Nanobody design against PTS cellobiose-specific enzyme IIA

The nanobody covered a mostly helical surface of its target, PTS cellobiose-specific enzyme IIA. It lay along the helix near the target's N-terminus, where an exposed phenylalanine sat among small and polar residues, and reached a neighbouring helical stretch from later in the chain. Both CDR and framework residues took part.

Target sequence: MTVLEEMQGAAFQIIAHAGEARSHYVEAIRLARADDFEAAQQLIEKGEEAFRSIHDLHLSLIQKEAAGEQLPFSLLLIHAEDQMLTTETIHLLAIEMIEMCKKMNTLSK

Starting nanobody: QVQLQESGGGLVQPGGSLRLSCAASGSISGFDFLGWYRQPPGKQREWVATILKSGRLFYADSVKGRFAISRDNAKNTVYLQMNDLKPEDTAVYYCNAVKGLMASWGQGTQVTVSS

Co-folded model of the target and the binder:
């Protein structure tokens, strides 16, 4: 297996799991808007689980470069990095938005 | 959010063939990535094949030359043709679709290759 093929497989898997995590976070916000905070919390946790599955893949590529292996340039891997960063941002915002929904619920009652 | 459902799994002898289907609840023509992944018994899920919106195809080394990913936008379906199956191909096969910031997984279909 070439380094490029290994990088491609890792990138596709990162993109898929990051997308899963983001989908869970967005749906958690929607559940919180419907006052289903228990289900919203469960989806936050599923998103966190999906995101953790990426970490080892990403770390393994960093370790290869740090050990002196020349990794080829890959726009696909750069895209995967963008997906990871975007997912962490959405995670933070989803948590904040759920808390806002809880406050709004108490005020409307 | 698109829903995905895999089908076509089953029990097959080594050297046999199967064709997996992944039916989407909506249009797949705009999806950036469509792919197949598999989870062998006791192992983590691993990438198998991807088709881009452009039609460009990518395969894991372990399946290259034996598996073919394709799509039919009119039927909103992604396929995985699996030929020359081996016991190590035994796994639950999952379909994944990525559009923009969102992705969906199917529920999985079991493929078992044994004599």
């Amino acid at each position: 297996m070439t380094v490029l093929e290994e990088m491609q497989g890792a990138a596709f898997q990162i993109i898929a799991h990051a997308g899963e995590a983001r989908s869970h976070y967005v749906e958690a916000i929607r559940l919180a808007r419907a006052d289903d905070f228990e289900a919203a919390q469960q989806l936050i946790e599923k998103g966190e689980e999906a995101f953790r599955s990426i970490h080892d893949l990403h770390l393994s590529l960093i370790q290869k470069e740090a050990a002196g292996e020349q990794l080829p340039f890959s726009l696909l891997l750069i895209h995967a990095e963008d997906q990871m960063l975007t997912t962490e941002t959405i995670h933070l915002l989803a948590i904040e938005m759920i808390e806002m929904c809880k406050k709004m619920n108490t005020l409307s009652k | 959010q698109v829903q995905l459902q895999e089908s076509g799994g089953g029990l097959v002898q080594p050297g046999g063939s199967l064709r997996l289907s992944c039916a989407a609840s909506g249009s797949i023509s705009g999806f950036d990535f469509l792919g197949w992944y598999r989870q062998p018994p006791g192992k983590q899920r691993e990438w198998v094949a991807t088709i881009l919106k452009s039609g460009r195809l990518f395969y894991a080394d372990s399946v290259k030359g034996r598996f073919a990913i394709s799509r039919d936008n009119a039927k909103n379906t992604v396929y995985l043709q699996m030929n020359d199956l081996k016991p190590e191909d035994t796994a639950v096969y999952y379909c994944n679709a990525v559009k923009g910031l969102m992705a969906s997984w199917g529920q999985g279909t079991q493929v078992t290759v044994s004599s």

Residues were numbered sequentially along each chain, without an antibody numbering scheme. Each candidate was made from the best design so far, the incumbent, and compared with it. All structures and binding outcomes here were computed, and it would take experiments to confirm them.

1. The candidate L52→V/M102→F came out ahead of the starting nanobody in the prediction and became the incumbent. In CDR2, valine rested against target F12 as leucine had. In CDR3, phenylalanine kept methionine's contacts with target S23 and V26 and added R22. Elsewhere, binder A103 gained contact with target A16, while binder F33 lost target H79. The ring's broader coverage of the helix may have helped, but neither replacement was tested alone.

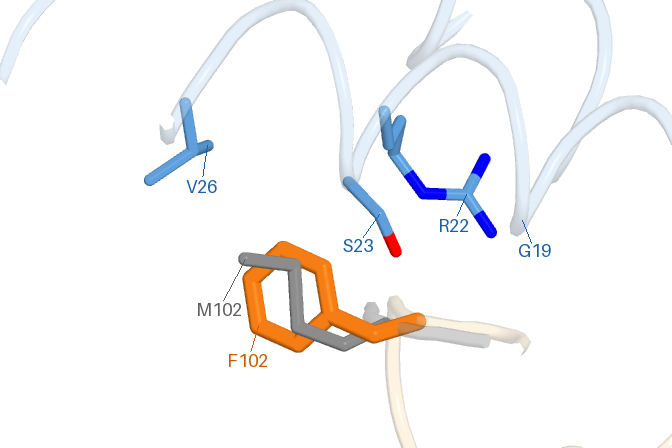
M102→F beside target G19, R22, S23 and V26, with the old side chain in gray, the new one in orange and target residues in blue. Each close-up shows one of several predicted models, with close polar atoms joined by dashes; the text follows the consensus of the predictions, so the two can differ.

2. G100→D, in CDR3, finished level with the incumbent in the prediction and was not kept. Glycine had only grazed target R22 and Q83, and aspartate made no lasting contact. A negative charge near an arginine was not enough to produce a salt bridge.

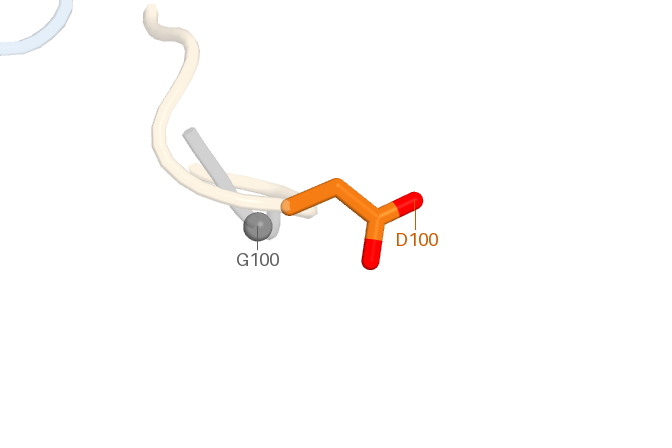
G100→D, with no target residue close enough to be drawn.

3. With V52→P in CDR2, the prediction was essentially unchanged, and valine stayed. Proline gave up valine's contact with target F12 at no evident cost, suggesting that this position contributed little to the group of binder side chains around that ring.

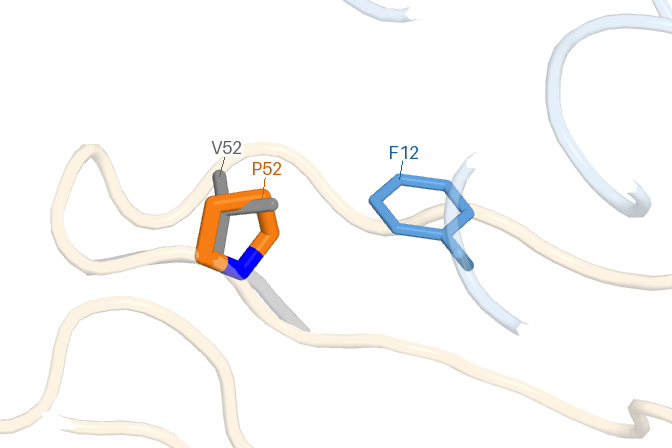
V52→P shown with target F12.

4. V52→I came out even in the prediction, leaving the incumbent in place. Isoleucine, a carbon larger than valine and similarly branched, also lay against target F12. Neither its extra bulk nor a new contact between binder Q1 and target S23 brought a visible benefit.

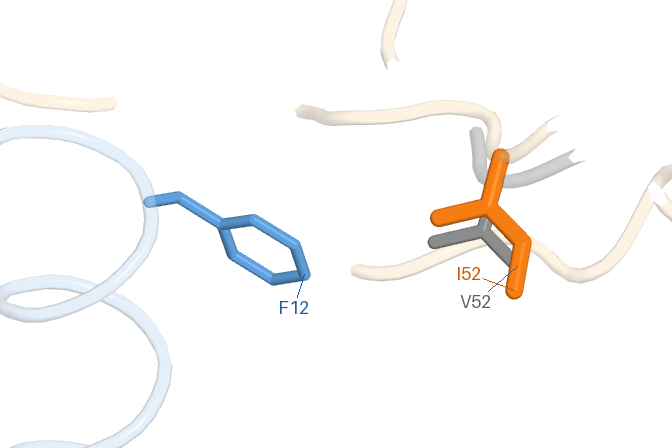
V52→I shown with target F12.

5. The prediction put V52→F/G100→S behind the incumbent, and the pair was dropped. Phenylalanine still met target F12, while serine had no persistent contact where glycine had brushed target R22 and Q83. The contacts did not explain the decline. A crowded ring or a less flexible CDR3 was possible, but the replacements could not be judged separately.

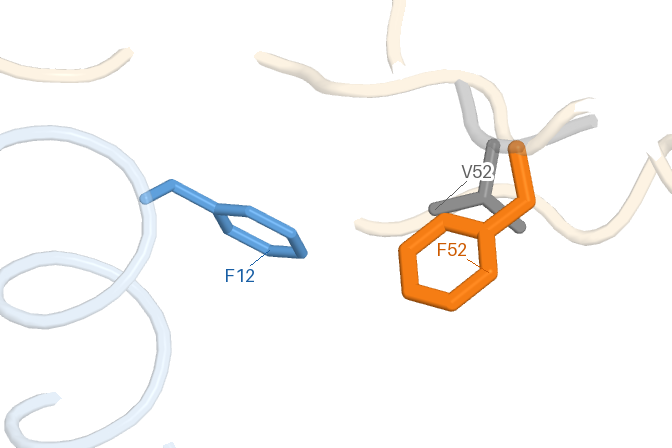
V52→F shown with target F12.

6. Y59→S, in CDR2, tied with the incumbent in the prediction and was not adopted. Neither tyrosine nor serine engaged the target steadily, which probably explained why removing a whole aromatic ring mattered so little.

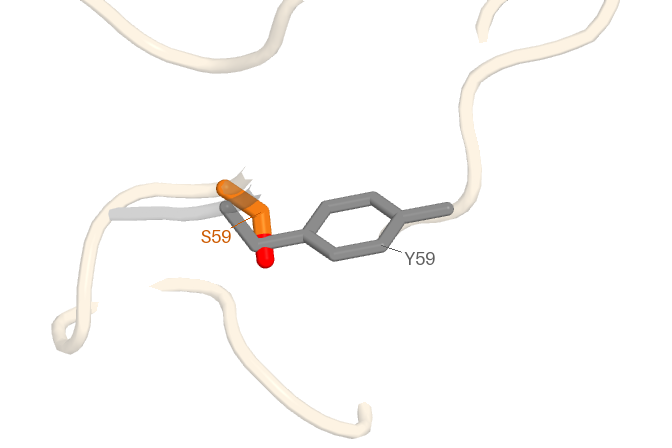
Y59→S, with no target residue near enough to appear.

7. F33→R/F58→N came out behind in the prediction and was set aside. In CDR1, arginine retained the contacts with target F12 and I15. In CDR2, asparagine stayed against target F12 and exchanged packing on target Q8 for a hydrogen bond. Among other shifts, binder W47 reached target Q8 and binder A103 lost target A16. Polar side chains probably made poorer neighbours for this hydrophobic patch than aromatic rings, though either replacement could have been responsible.

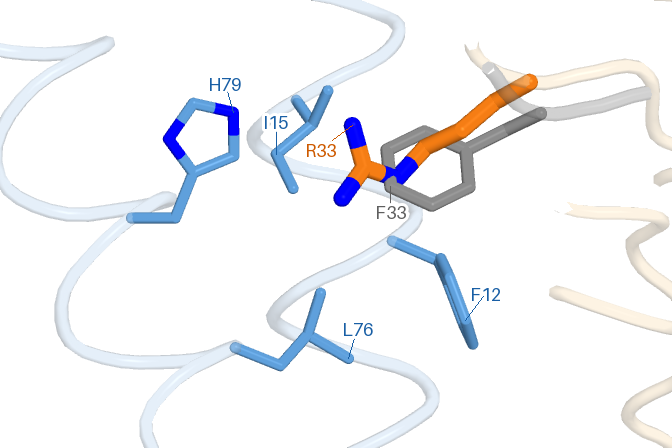
F33→R among target F12, I15, L76 and H79.

8. The CDR3 candidate L101→I/F102→G fell behind in the prediction, so the incumbent stood. Isoleucine preserved the backbone hydrogen bond to target R22 but lost leucine's packing there. Glycine only skimmed the helix where phenylalanine had covered target R22, S23 and V26. Losing the ring seemed the likelier cause, although it was not isolated.

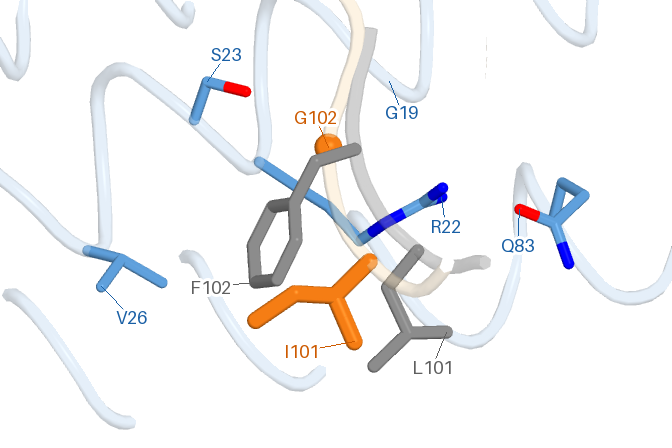
L101→I/F102→G beside target G19, R22, S23, V26 and Q83.

9. T50→S/A103→P came out far behind in the prediction and was discarded. Serine in CDR2 kept threonine's contact with target F12. In CDR3, alanine had hydrogen-bonded through its backbone to target S23 and to the backbone of target G19. Proline, which has no amide hydrogen to donate, still touched G19 but made neither bond. Binder W105 also lost its hydrogen bond to target E20, although binder R45 gained a salt bridge there. Disrupted backbone pairing was a plausible cause, without excluding a cost from serine.

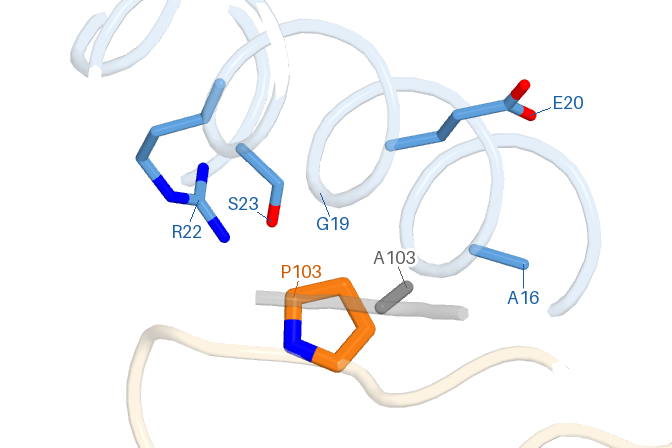
A103→P beside target A16, G19, E20, R22 and S23.

10. F33→Y, in CDR1, moved ahead in the prediction and was carried forward. Tyrosine maintained the packing against target F12 and I15 and extended it to H79, while binder A103 lost contact with target A16. A ring tipped with a hydroxyl appeared to suit this spot, where a hydrophobic patch bordered a polar histidine.

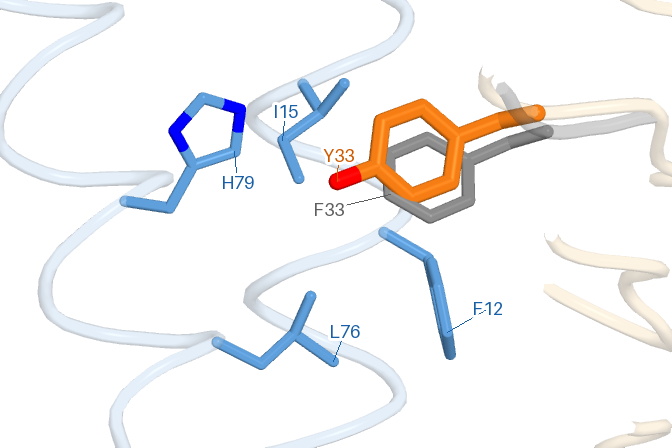
F33→Y among target F12, I15, L76 and H79.

11. The prediction placed G100→P level with the new incumbent, and glycine remained. Proline's backbone formed a hydrogen bond to target R22, which glycine had scarcely reached, and binder Y33 gained one to target H79. However, binder L101 lost its own bond to target R22, and binder F102 no longer lay against that arginine. The gains and losses may have cancelled.

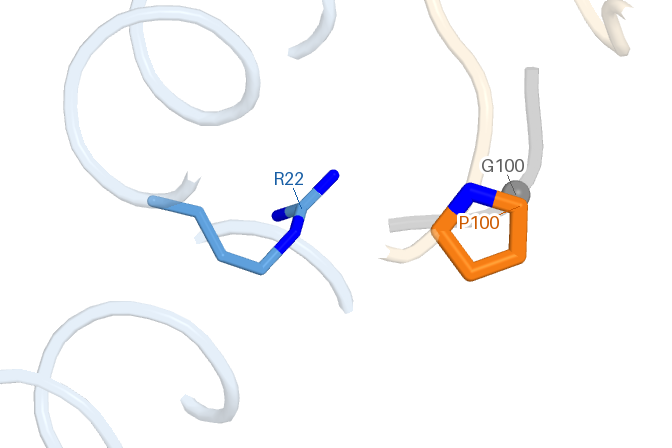
G100→P shown with target R22.

12. A103→Y landed far behind in the prediction and was rejected. Alanine had sat directly against target G19, with its backbone bonded to the helix. With tyrosine, the nanobody could not be placed reliably, so no new contacts could be read. The close approach probably left no room for a large ring.

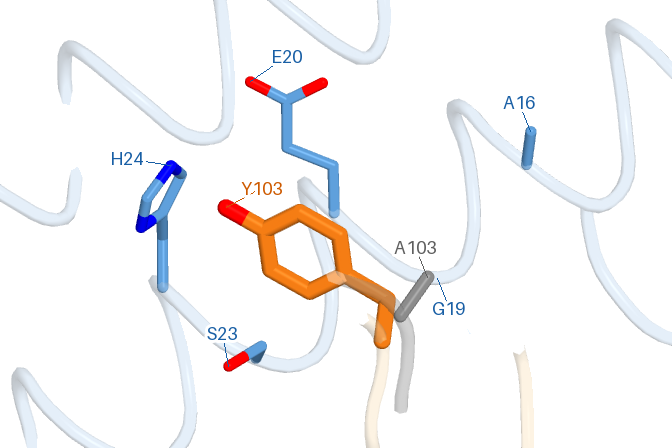
A103→Y beside target A16, G19, E20, S23 and H24.

13. T50→L/A103→L came out far behind in the prediction and went no further. The replacements enlarged side chains that had touched target F12 and G19, respectively, and no dependable binding arrangement emerged. Crowding at either site, or both, was a reasonable inference.

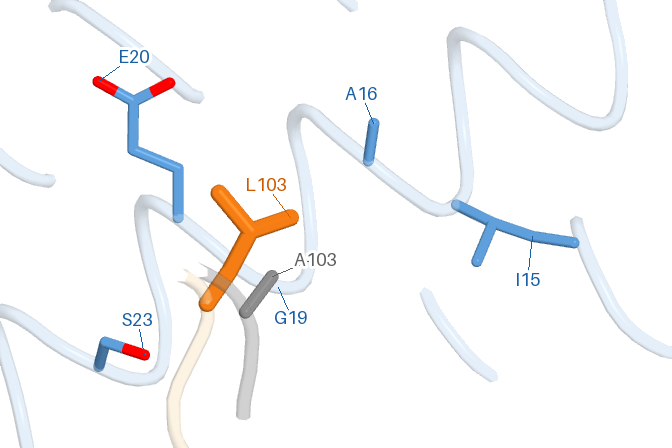
A103→L beside target I15, A16, G19, E20 and S23.

14. On its own, T50→F left the candidate far behind in the prediction, and threonine was retained. Threonine had fitted against target F12, whereas phenylalanine left the complex without a trustworthy model. Binder Y33, W47 and F58 already surrounded that target ring, so another aromatic group probably overfilled the space.

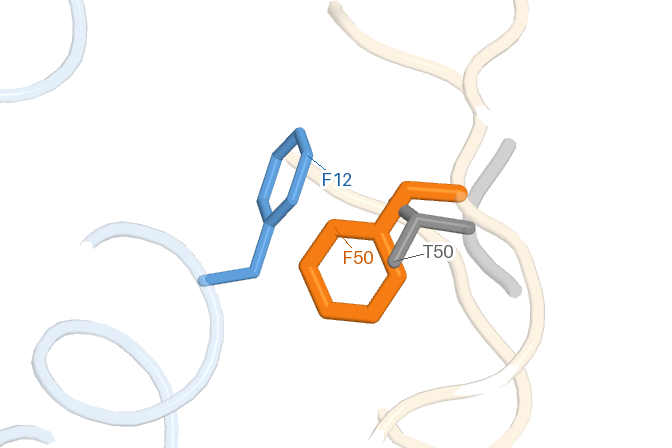
T50→F shown with target F12.

15. N96→Y, at the base of CDR3, finished far behind in the prediction and was not kept. Tyrosine touched target A16 as asparagine had, but binder A103 lost its backbone bond to target G19, and binder Q1 its bond to target S23. Binder Y37 gained a hydrogen bond to the backbone of target Q13. The larger residue may have shifted how the nanobody sat on the helix.

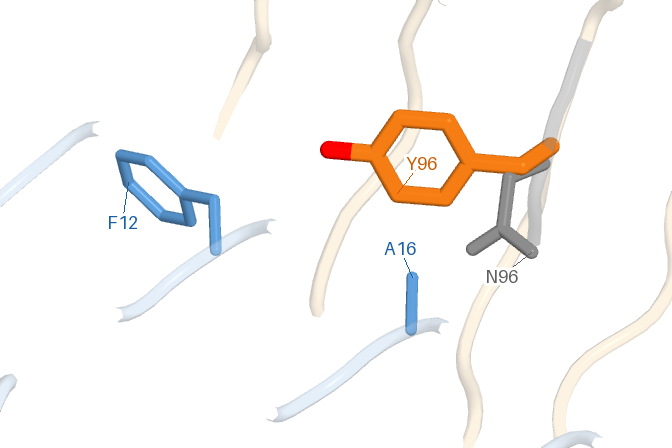
N96→Y shown with target F12 and A16.

16. For N96→W, the prediction was far behind the incumbent, which stayed. Contact with target A16 survived, but the framework lost hydrogen bonds from the binder R45 backbone to target Q13 and from binder W105 to target E20. Like tyrosine, tryptophan seemed to preserve the local contact while disturbing the surrounding fit.

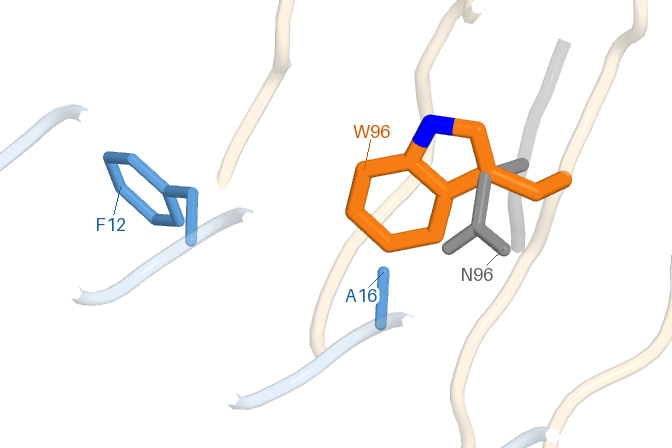
N96→W shown with target F12 and A16.

17. F102→L/A103→F came out far behind in the prediction and was abandoned. The original residues had covered target G19, R22, S23 and V26, while the candidate's placement was too uncertain to interpret. The result agreed with the earlier cost of bulk at binder position 103, although leucine's share remained unknown.

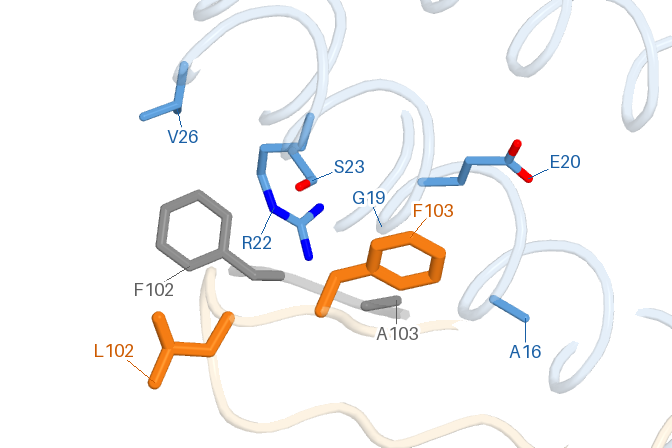
F102→L/A103→F beside target A16, G19, E20, R22, S23 and V26.

18. L101→G/A103→G came out ahead in the prediction and became the incumbent. Binder G101 lost leucine's backbone bond to target R22 and only brushed target A18, G19, R22 and Q83. Binder G103 gave up alanine's packing but kept the backbone bonds to target G19 and S23, and binder Y33 gained a hydrogen bond to target H79. Smaller, more flexible residues may have let CDR3 settle more easily against the helix, though neither replacement could be credited alone.

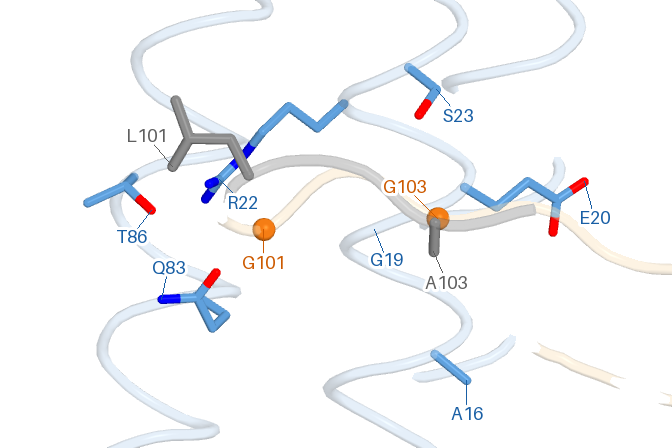
L101→G/A103→G beside target A16, G19, E20, R22, S23, Q83 and T86.

The best design overall carried F33→Y/L52→V/L101→G/M102→F/A103→G. It came out far ahead of the starting nanobody in the prediction, with a confidently modelled interface.

Final nanobody: QVQLQESGGGLVQPGGSLRLSCAASGSISGFDYLGWYRQPPGKQREWVATIVKSGRLFYADSVKGRFAISRDNAKNTVYLQMNDLKPEDTAVYYCNAVKGGFGSWGQGTQVTVSS

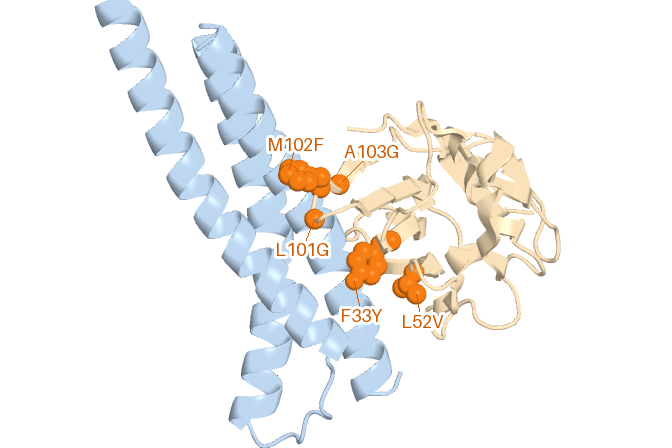
The whole final complex, with the target in pale blue, the binder in pale orange and side chains that differ from the start as orange spheres.

The predictions favored a binder that enclosed target F12 without crowding it. Aromatic residues at binder positions 33, 37, 47 and 58 surrounded that ring, alongside a compact threonine at 50. Tyrosine was preferred at binder position 33, where it also reached target H79. Binder position 52 accepted valine, isoleucine or proline, and the single replacements at 59 and 100 offered no gain.

Farther along the helix, the predictions favored a close backbone approach. The best design had glycine at binder position 103 bonded to target G19 and S23, another glycine at 101, and a phenylalanine between them spread over target R22, S23 and V26. It also retained framework links from binder R45, K64 and W105 to target Q13, E5 and E20, respectively, though these positions were never varied.

The choices to avoid, by these predictions, were aromatic side chains at binder positions 50 and 96 and bulk at 103. Paired replacements also counted against proline at 103, removing the ring at 102, and exchanging the rings at 33 and 58 for polar side chains. The modelled target surface appeared to want rings where there was room for them to lie against it, and small residues where the nanobody came closest to the helix.